# Reworking a Helical Minibinder Against an Anti-Sigma Factor Antagonist

The target is an anti-sigma factor antagonist from Candidatus Glassbacteria.

Target sequence: MTITTHEIDDIAVAEVKGQINFQNTQTLKDLFCELEAKNHKAIVVDLKETEYIDGFGLSVLVNISRNVYKGGGRLSLTSLNRELQRIFSKTKLDRWFDIYETQEEACRSLLKNRSKAAKTA

Starting binder: GDDDDDDDEEIEIILELLELMLKLADYAKDKNEEEFEEKFEKFVEILKKNGKESEEIKELVKFFLEFMENKENIFSKDLKKYLKKLEELLK

Every structure and every change in binding described here is computed, the latter from how a structure prediction model rated each mutant's interface; nothing was measured.

## The middle of helix 1 and the edges of the interface

The first mutant carried two replacements in the binder's helix 1, Leu18 to Trp and Glu19 to Asp. Together they were predicted to impair binding, so the starting design remained the incumbent. Leu18 had packed on target Ser59 and Leu93, and its backbone had hydrogen-bonded to Ser59. Trp18 touched more of the target, including Leu58, Val62 and Thr91, but that hydrogen bond was gone. Glu19 had formed a salt bridge with target Arg66, whereas Asp19 made only slight contact there. The shorter acid may have reached Arg66 less well, though the pair cannot be separated.

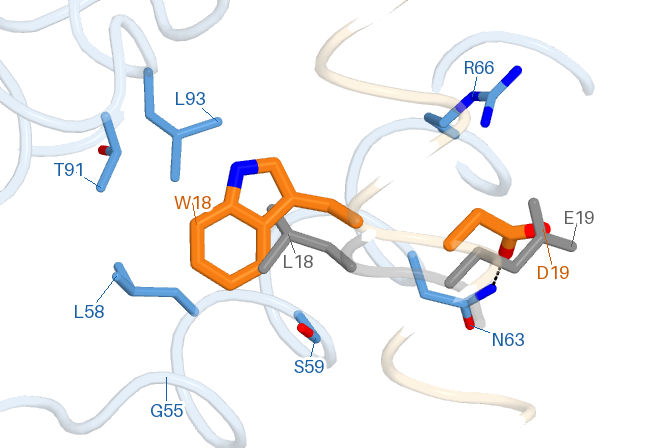
Binder Leu18 to Trp and Glu19 to Asp near target Ser59, Arg66 and Leu93, with the old side chains gray, the new ones orange and the target's residues blue. The close-ups each come from a single predicted structure, whose polar contacts are dashed; the text follows the consensus of the predictions, so the two can differ.

The next mutant combined Asp7 to Tyr, near the start of helix 1, with Phe63 to His in helix 3. Predicted binding was unchanged, and the incumbent stayed. Asp7 had formed salt bridges with target Lys92 and Arg95; Tyr7 lost them but packed on both residues. Phe63 had packed on target Asp54 and Gly55, while His63 held no steady contact. Tyr7's packing may have made up for the lost charge pairing.

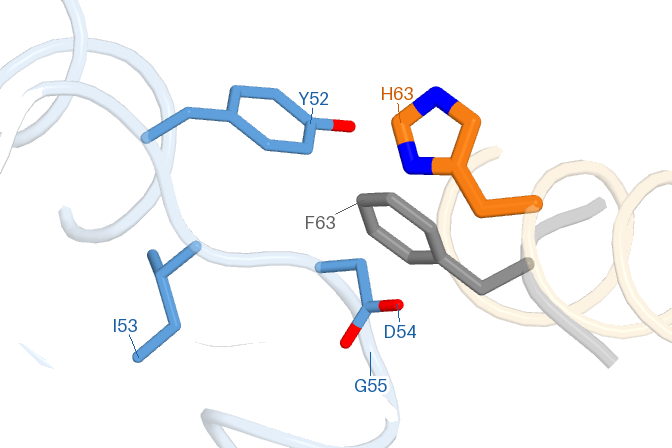
Binder Phe63 to His beside target Asp54 and Gly55.

Another mutant paired Leu22 to Phe in helix 1 with Leu60 to Lys in helix 3. The combination was predicted to be severely damaging, and the incumbent was kept. Leu22 had packed on target Ser59 and Val60, and Leu60 on target Thr91. The model could not place this mutant reliably, so its new contacts cannot be read. Lys60 put a charge where a nonpolar side chain had been, which may have contributed, but neither replacement was isolated.

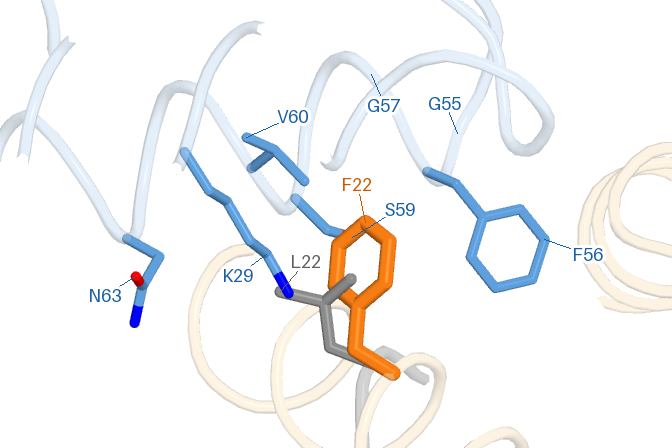
Binder Leu22 to Phe, laid onto the earlier design's pose, near target Ser59 and Val60.

## Positions 22 and 63

Position 22 was changed again, this time Leu22 to Tyr, together with Ser76 to Gly in a loop. The pair was predicted to be tolerated, with no real change in binding, and the incumbent stood. Tyr22 kept the contacts with target Ser59 and Val60 and added Lys29 and Asn63, as a larger side chain might. Meanwhile, Leu18's backbone lost its hydrogen bond to Ser59, which may have offset the gain. Residue 76 touched nothing on the target before or after.

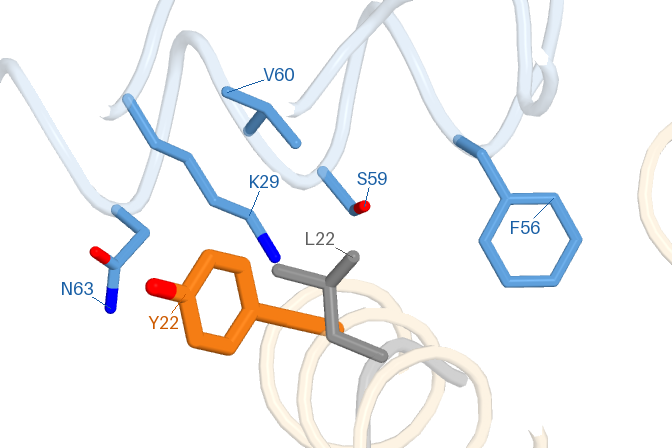
Binder Leu22 to Tyr near target Lys29, Ser59, Val60 and Asn63.

In helix 3, Glu56 to Thr was combined with Phe63 to Tyr. Predicted binding was again unchanged, and the incumbent was retained. Glu56 had packed on target Thr91 and Lys92; Thr56 kept Thr91 and hydrogen-bonded to the backbone of Lys90. Tyr63 packed on Asp54 and Gly55 just as Phe63 had. With so much contact preserved, a neutral result is unsurprising.

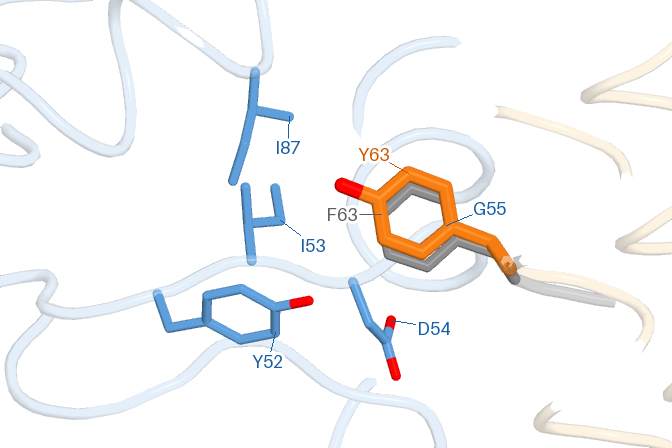
Binder Phe63 to Tyr beside target Asp54 and Gly55.

Leu22 to Tyr then returned, now alongside Phe63 to Glu. This mutant was predicted to improve binding by a large margin, and it became the incumbent. Tyr22 packed on target Lys29, Ser59, Val60 and Asn63 and hydrogen-bonded to Asn63. Glu63 hydrogen-bonded to target Tyr52 and to the backbone of Gly55, while still packing on Asp54. Polar Glu63 could make hydrogen bonds that Phe63 could not, a likely part of the gain. Tyr22 had brought no improvement beside Gly76, so it probably did not act alone, but Glu63 was not tested by itself.

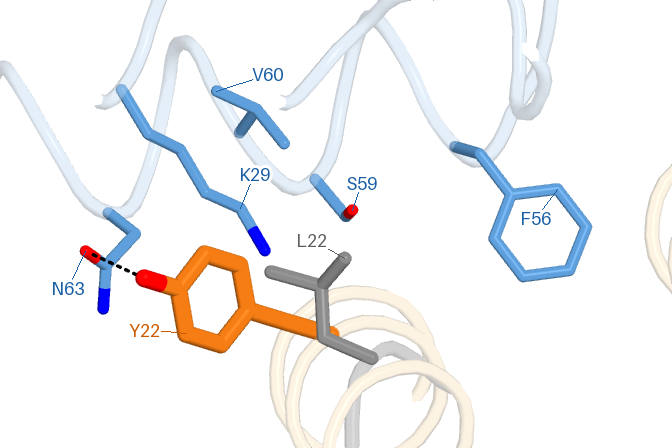
Binder Leu22 to Tyr near target Lys29, Ser59, Val60 and Asn63.

## The aromatic face of helix 3 and the far side of the binder

Starting from the Tyr22 and Glu63 design, one mutant carried Phe64 to Leu and Phe67 to Trp. These replacements were predicted to be tolerated, leaving binding level and the incumbent in place. Phe64 had packed on target Phe56, which Leu64 only grazed. Trp67 kept Phe67's contacts with target Phe22 and Phe56. Retaining an aromatic ring at 67 may have compensated for the weaker contact at 64.

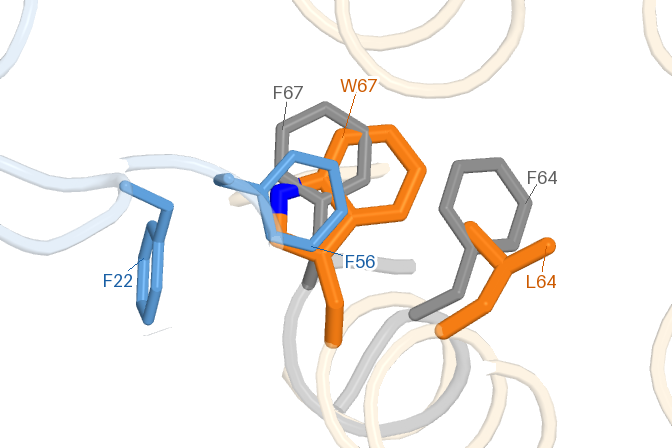
Binder Phe67 to Trp and Phe64 to Leu near target Phe22 and Phe56.

Two residues without steady target contacts came next: Leu17 to Val in helix 1 and Lys39 to Ser in helix 2. The pair was predicted to be advantageous, a clear gain, and this mutant became the incumbent. Neither new side chain touched the target. Elsewhere, Leu18's backbone regained its hydrogen bond to Ser59, and Tyr22 packed on target Phe22 and hydrogen-bonded to Thr25 instead of Asn63. How the replacements led to these shifts is not visible in the contacts.

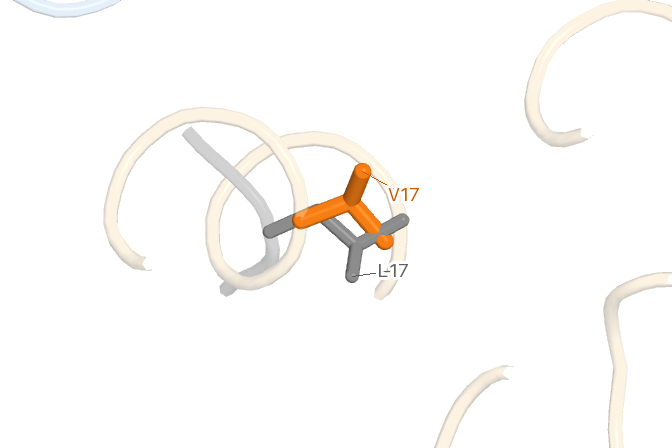
Binder Leu17 to Val, with no target residue close enough to be drawn.

## Helix 1 along the basic edge, and its neighbors

With Val17 and Ser39 in place, Ile11 to Tyr was joined to Ala25 to Gly, both in helix 1. Predicted binding was reduced, and the incumbent held. Tyr11 packed on the same target residues as Ile11: Lys92, Arg95 and Trp96. Ala25 had packed on Phe22 and Phe56, but Gly25 scarcely met Phe56. The missing side chain at 25 may have cost some nonpolar contact, though the effect of Tyr11 is not separable.

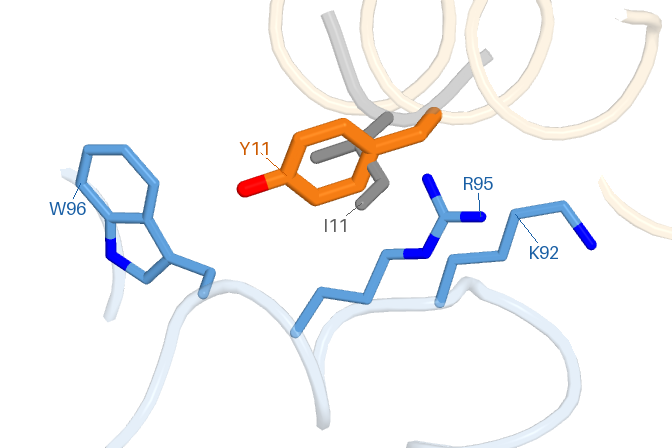
Binder Ile11 to Tyr near target Lys92, Arg95 and Trp96.

A helix 3 mutant brought together Glu56 to Phe and Phe67 to Leu. It was predicted to impair binding badly, so the incumbent was unchanged. Glu56 had packed on target Lys90; Phe56 moved to target Leu58 and Thr91. Leu67 still packed on target Phe22 and Phe56, but without an aromatic ring, a possible loss given that Trp67 had been tolerated. Tyr22 also lost its contacts with Phe22 and Thr25, and the two replacements cannot be ranked.

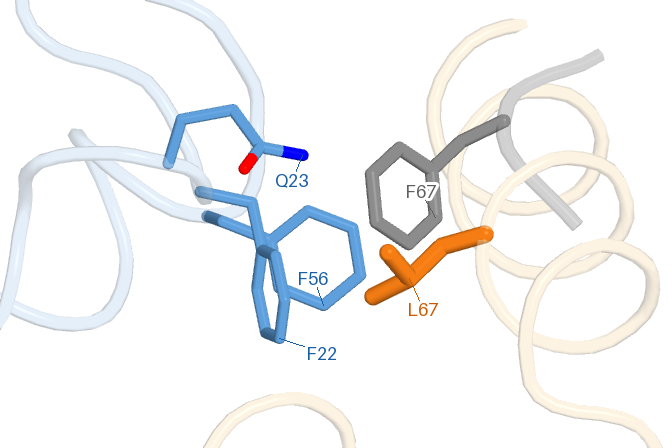
Binder Phe67 to Leu near target Phe22 and Phe56.

Ala28 to Met, in helix 1, was tried with Phe64 to Leu. The result was a predicted reduction in binding, and the incumbent remained. Residue 28 had no steady target contact in either form, and Leu64 still packed on target Phe56. Leu18's backbone hydrogen bond to Ser59 and Tyr22's packing on Phe22 disappeared, but the contacts do not show why.

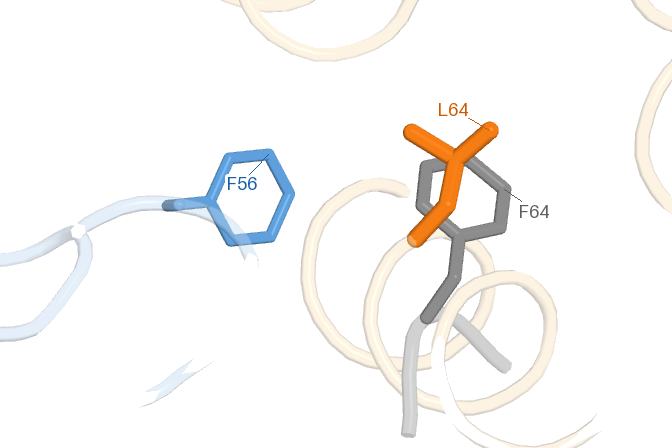
Binder Phe64 to Leu beside target Phe56.

Ile11 to Tyr appeared once more, now with Leu20 to Val. Binding was again predicted to be impaired, and the incumbent was kept. Tyr11 repeated Ile11's contacts with Lys92, Arg95 and Trp96, and residue 20 touched no target residue. Both mutants with Tyr11 fared worse, so the larger, more polar side chain may suit this spot less well than Ile, despite matching contacts.

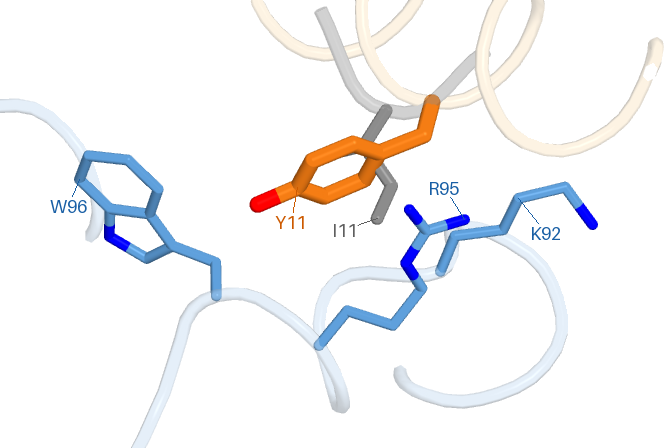
Binder Ile11 to Tyr near target Lys92, Arg95 and Trp96.

Away from the target, Val61 to Gly in helix 3 was paired with Lys85 to Gln in helix 4. The pair was predicted to be damaging, to a moderate degree, and the incumbent stood. Neither position had a steady target contact before or after, and Glu19 even gained a salt bridge with target Arg66. The contacts therefore do not explain the loss.

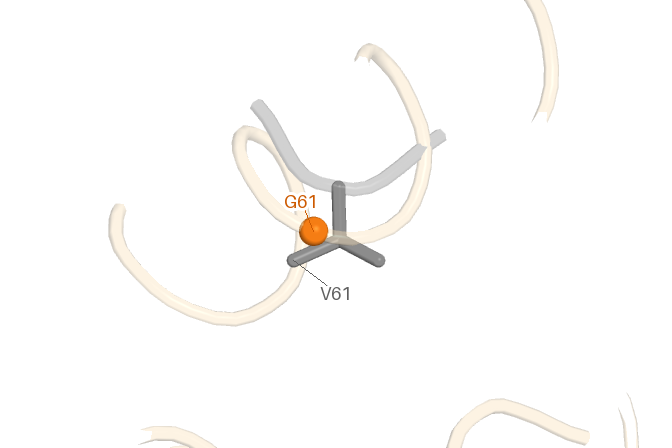
Binder Val61 to Gly, with no target residue close enough to be drawn.

## The center of helix 1

Leu18 to Phe was then combined with Glu56 to Asp. Predicted binding was sharply reduced, and the incumbent was retained. Leu18 had packed on target Gly55, Leu58 and Ser59, with its backbone hydrogen-bonded to Ser59. Phe18 reached Val62, Thr91 and Leu93 but lost Gly55 and the hydrogen bond. Asp56 packed on Lys92 rather than Lys90, and the whole binder shifted. As with Trp18, the bulkier ring may be hard to fit here, although Asp56 could have contributed.

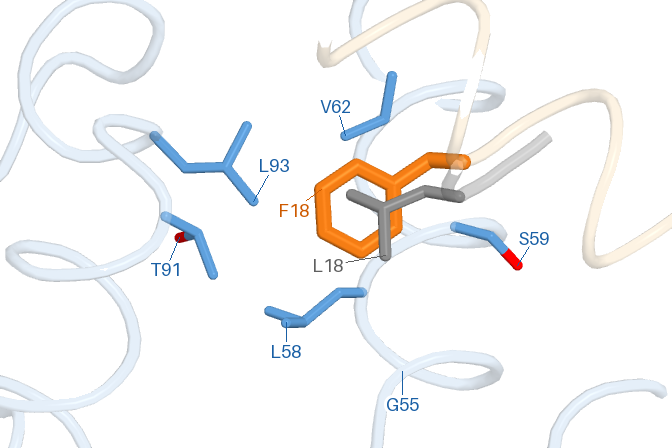
Binder Leu18 to Phe near target Gly55, Leu58, Ser59 and Leu93.

At the neighboring positions, Met21 to Phe was joined to Tyr22 to Gly. This was predicted to be highly damaging, and the incumbent stayed. Phe21 kept Met21's contact with target Phe56 and added Gly55. Tyr22 had packed on target Phe22, Thr25, Lys29, Phe56 and Val60 and hydrogen-bonded to Thr25 and Lys29. Gly22 had only a backbone hydrogen bond to Ser59. Losing that whole side chain is the likelier cause, but it was not tested alone.

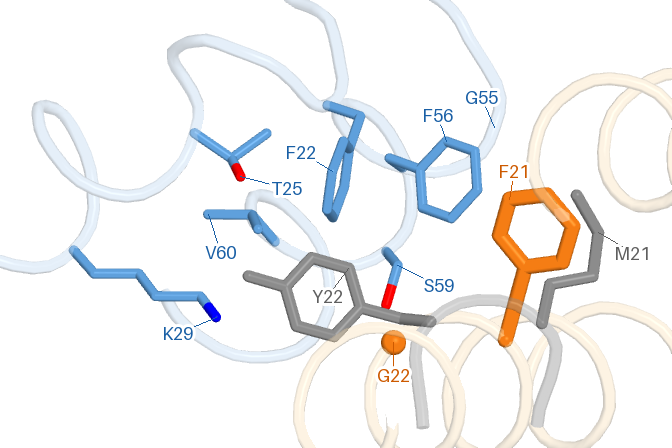
Binder Tyr22 to Gly and Met21 to Phe near target Phe22, Thr25, Lys29 and Phe56.

## Glu10, Tyr22 and the helix 3 contacts

Glu10 to Gln, in helix 1, was tested with Leu60 to Asp in helix 3. The mutant was predicted to bind far less well, leaving the incumbent in place. Glu10 had packed on target Lys92 and formed a salt bridge with it; neutral Gln10 kept only the packing. Leu60 had lain at the margin of Gly55, and Asp60 had no steady contact. The lost charge pairing may explain part of the drop, but the binder also shifted.

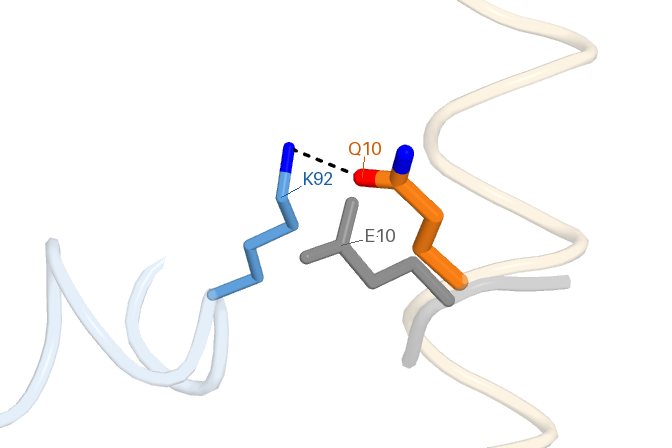
Binder Glu10 to Gln beside target Lys92.

Tyr22 to Leu, a return to the original residue, came with Phe75 to Val in a loop. Predicted binding was reduced, and the incumbent held. Leu22 packed on target Phe22, Phe56, Ser59 and Val60 but lost Thr25 and Lys29, including both hydrogen bonds, which a nonpolar side chain cannot make. Residue 75 had no steady target contact in either form, so position 22 is the more likely source.

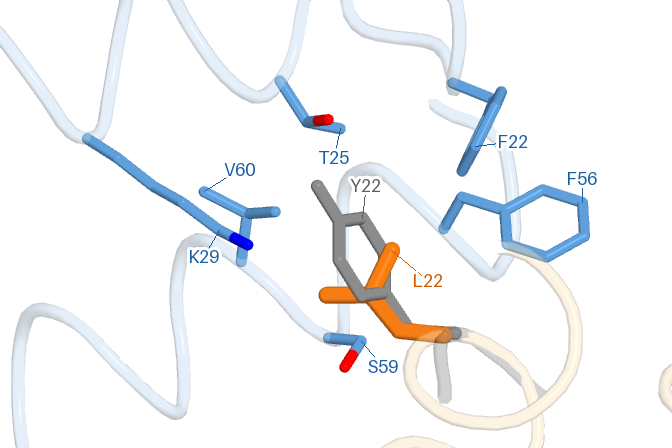
Binder Tyr22 to Leu near target Thr25, Lys29, Phe56 and Val60.

Finally, Glu10 to Ala was paired with Phe64 to Tyr. The two were predicted to impair binding greatly, and the incumbent was not displaced. Ala10 still packed on Lys92 but, being uncharged, could not form the salt bridge. Tyr64 kept the contact with target Phe56. Tyr22 lost its contacts with Thr25, and the lost charge at position 10 is a plausible, though unisolated, cause.

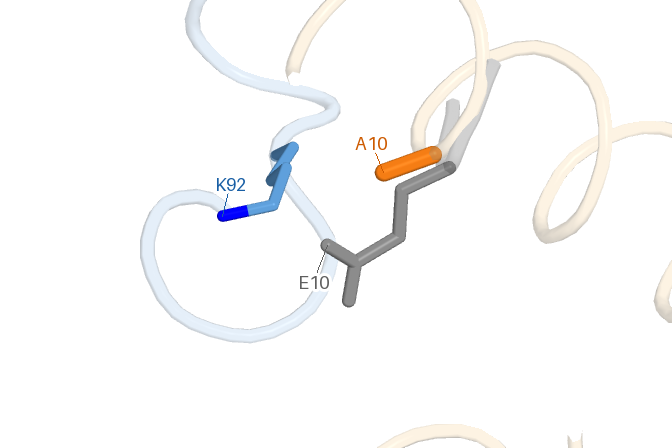
Binder Glu10 to Ala beside target Lys92.

## The final complex

The best design was thus the incumbent carrying Leu17 to Val, Leu22 to Tyr, Lys39 to Ser and Phe63 to Glu, predicted to bind far better than the starting design.

Final binder: GDDDDDDDEEIEIILEVLELMYKLADYAKDKNEEEFEESFEKFVEILKKNGKESEEIKELVKEFLEFMENKENIFSKDLKKYLKKLEELLK

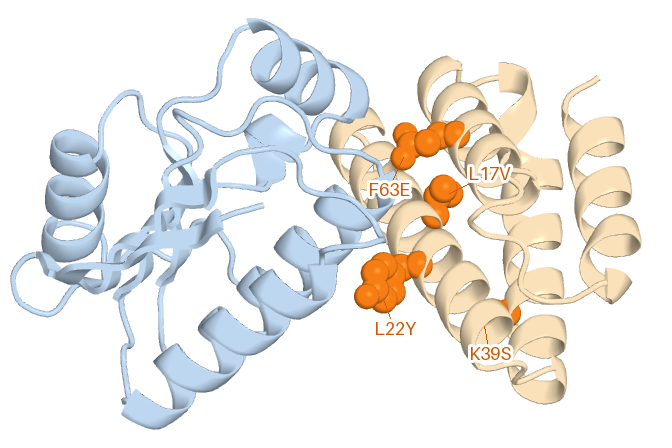
The whole final complex, target pale blue and binder pale orange, with the side chains that differ from the start as orange spheres.

## What this target wants from a binder

The predictions favor a helix 1 that is acidic at one end, nonpolar in the middle and aromatic but polar at position 22. At the basic edge, Glu10 should keep its negative charge facing target Lys92: both neutral substitutes appeared in much weaker mutants, each with a partner. Asp7 also pairs with Lys92 and Arg95, but Tyr was tolerated there. Ile11 suits the same edge better than Tyr.

At position 18, the predictions favor Leu over Trp or Phe, even though the larger rings touched more residues. Tyr22 is best supported as a side chain that both packs and hydrogen-bonds, yet it helped only in company with Glu63. Glu63 offers hydrogen bonds near Gly55, while His and Tyr there brought no gain in the original design.

Helix 3 should present aromatic side chains to target Phe22 and Phe56. Phe67 could become Trp, but Leu67 appeared in a much weaker mutant; the evidence at position 64 is mixed. Charged residues at position 60 are best avoided, since Lys and Asp both accompanied large losses, though neither was isolated.

Two cautions remain. Contacts alone are a poor guide: the salt bridge between Glu19 and Arg66 returned in several weaker mutants. And residues away from the target matter too, because changes at 17 and 39 together helped while those at 61 and 85 together hurt, for reasons the contacts do not reveal.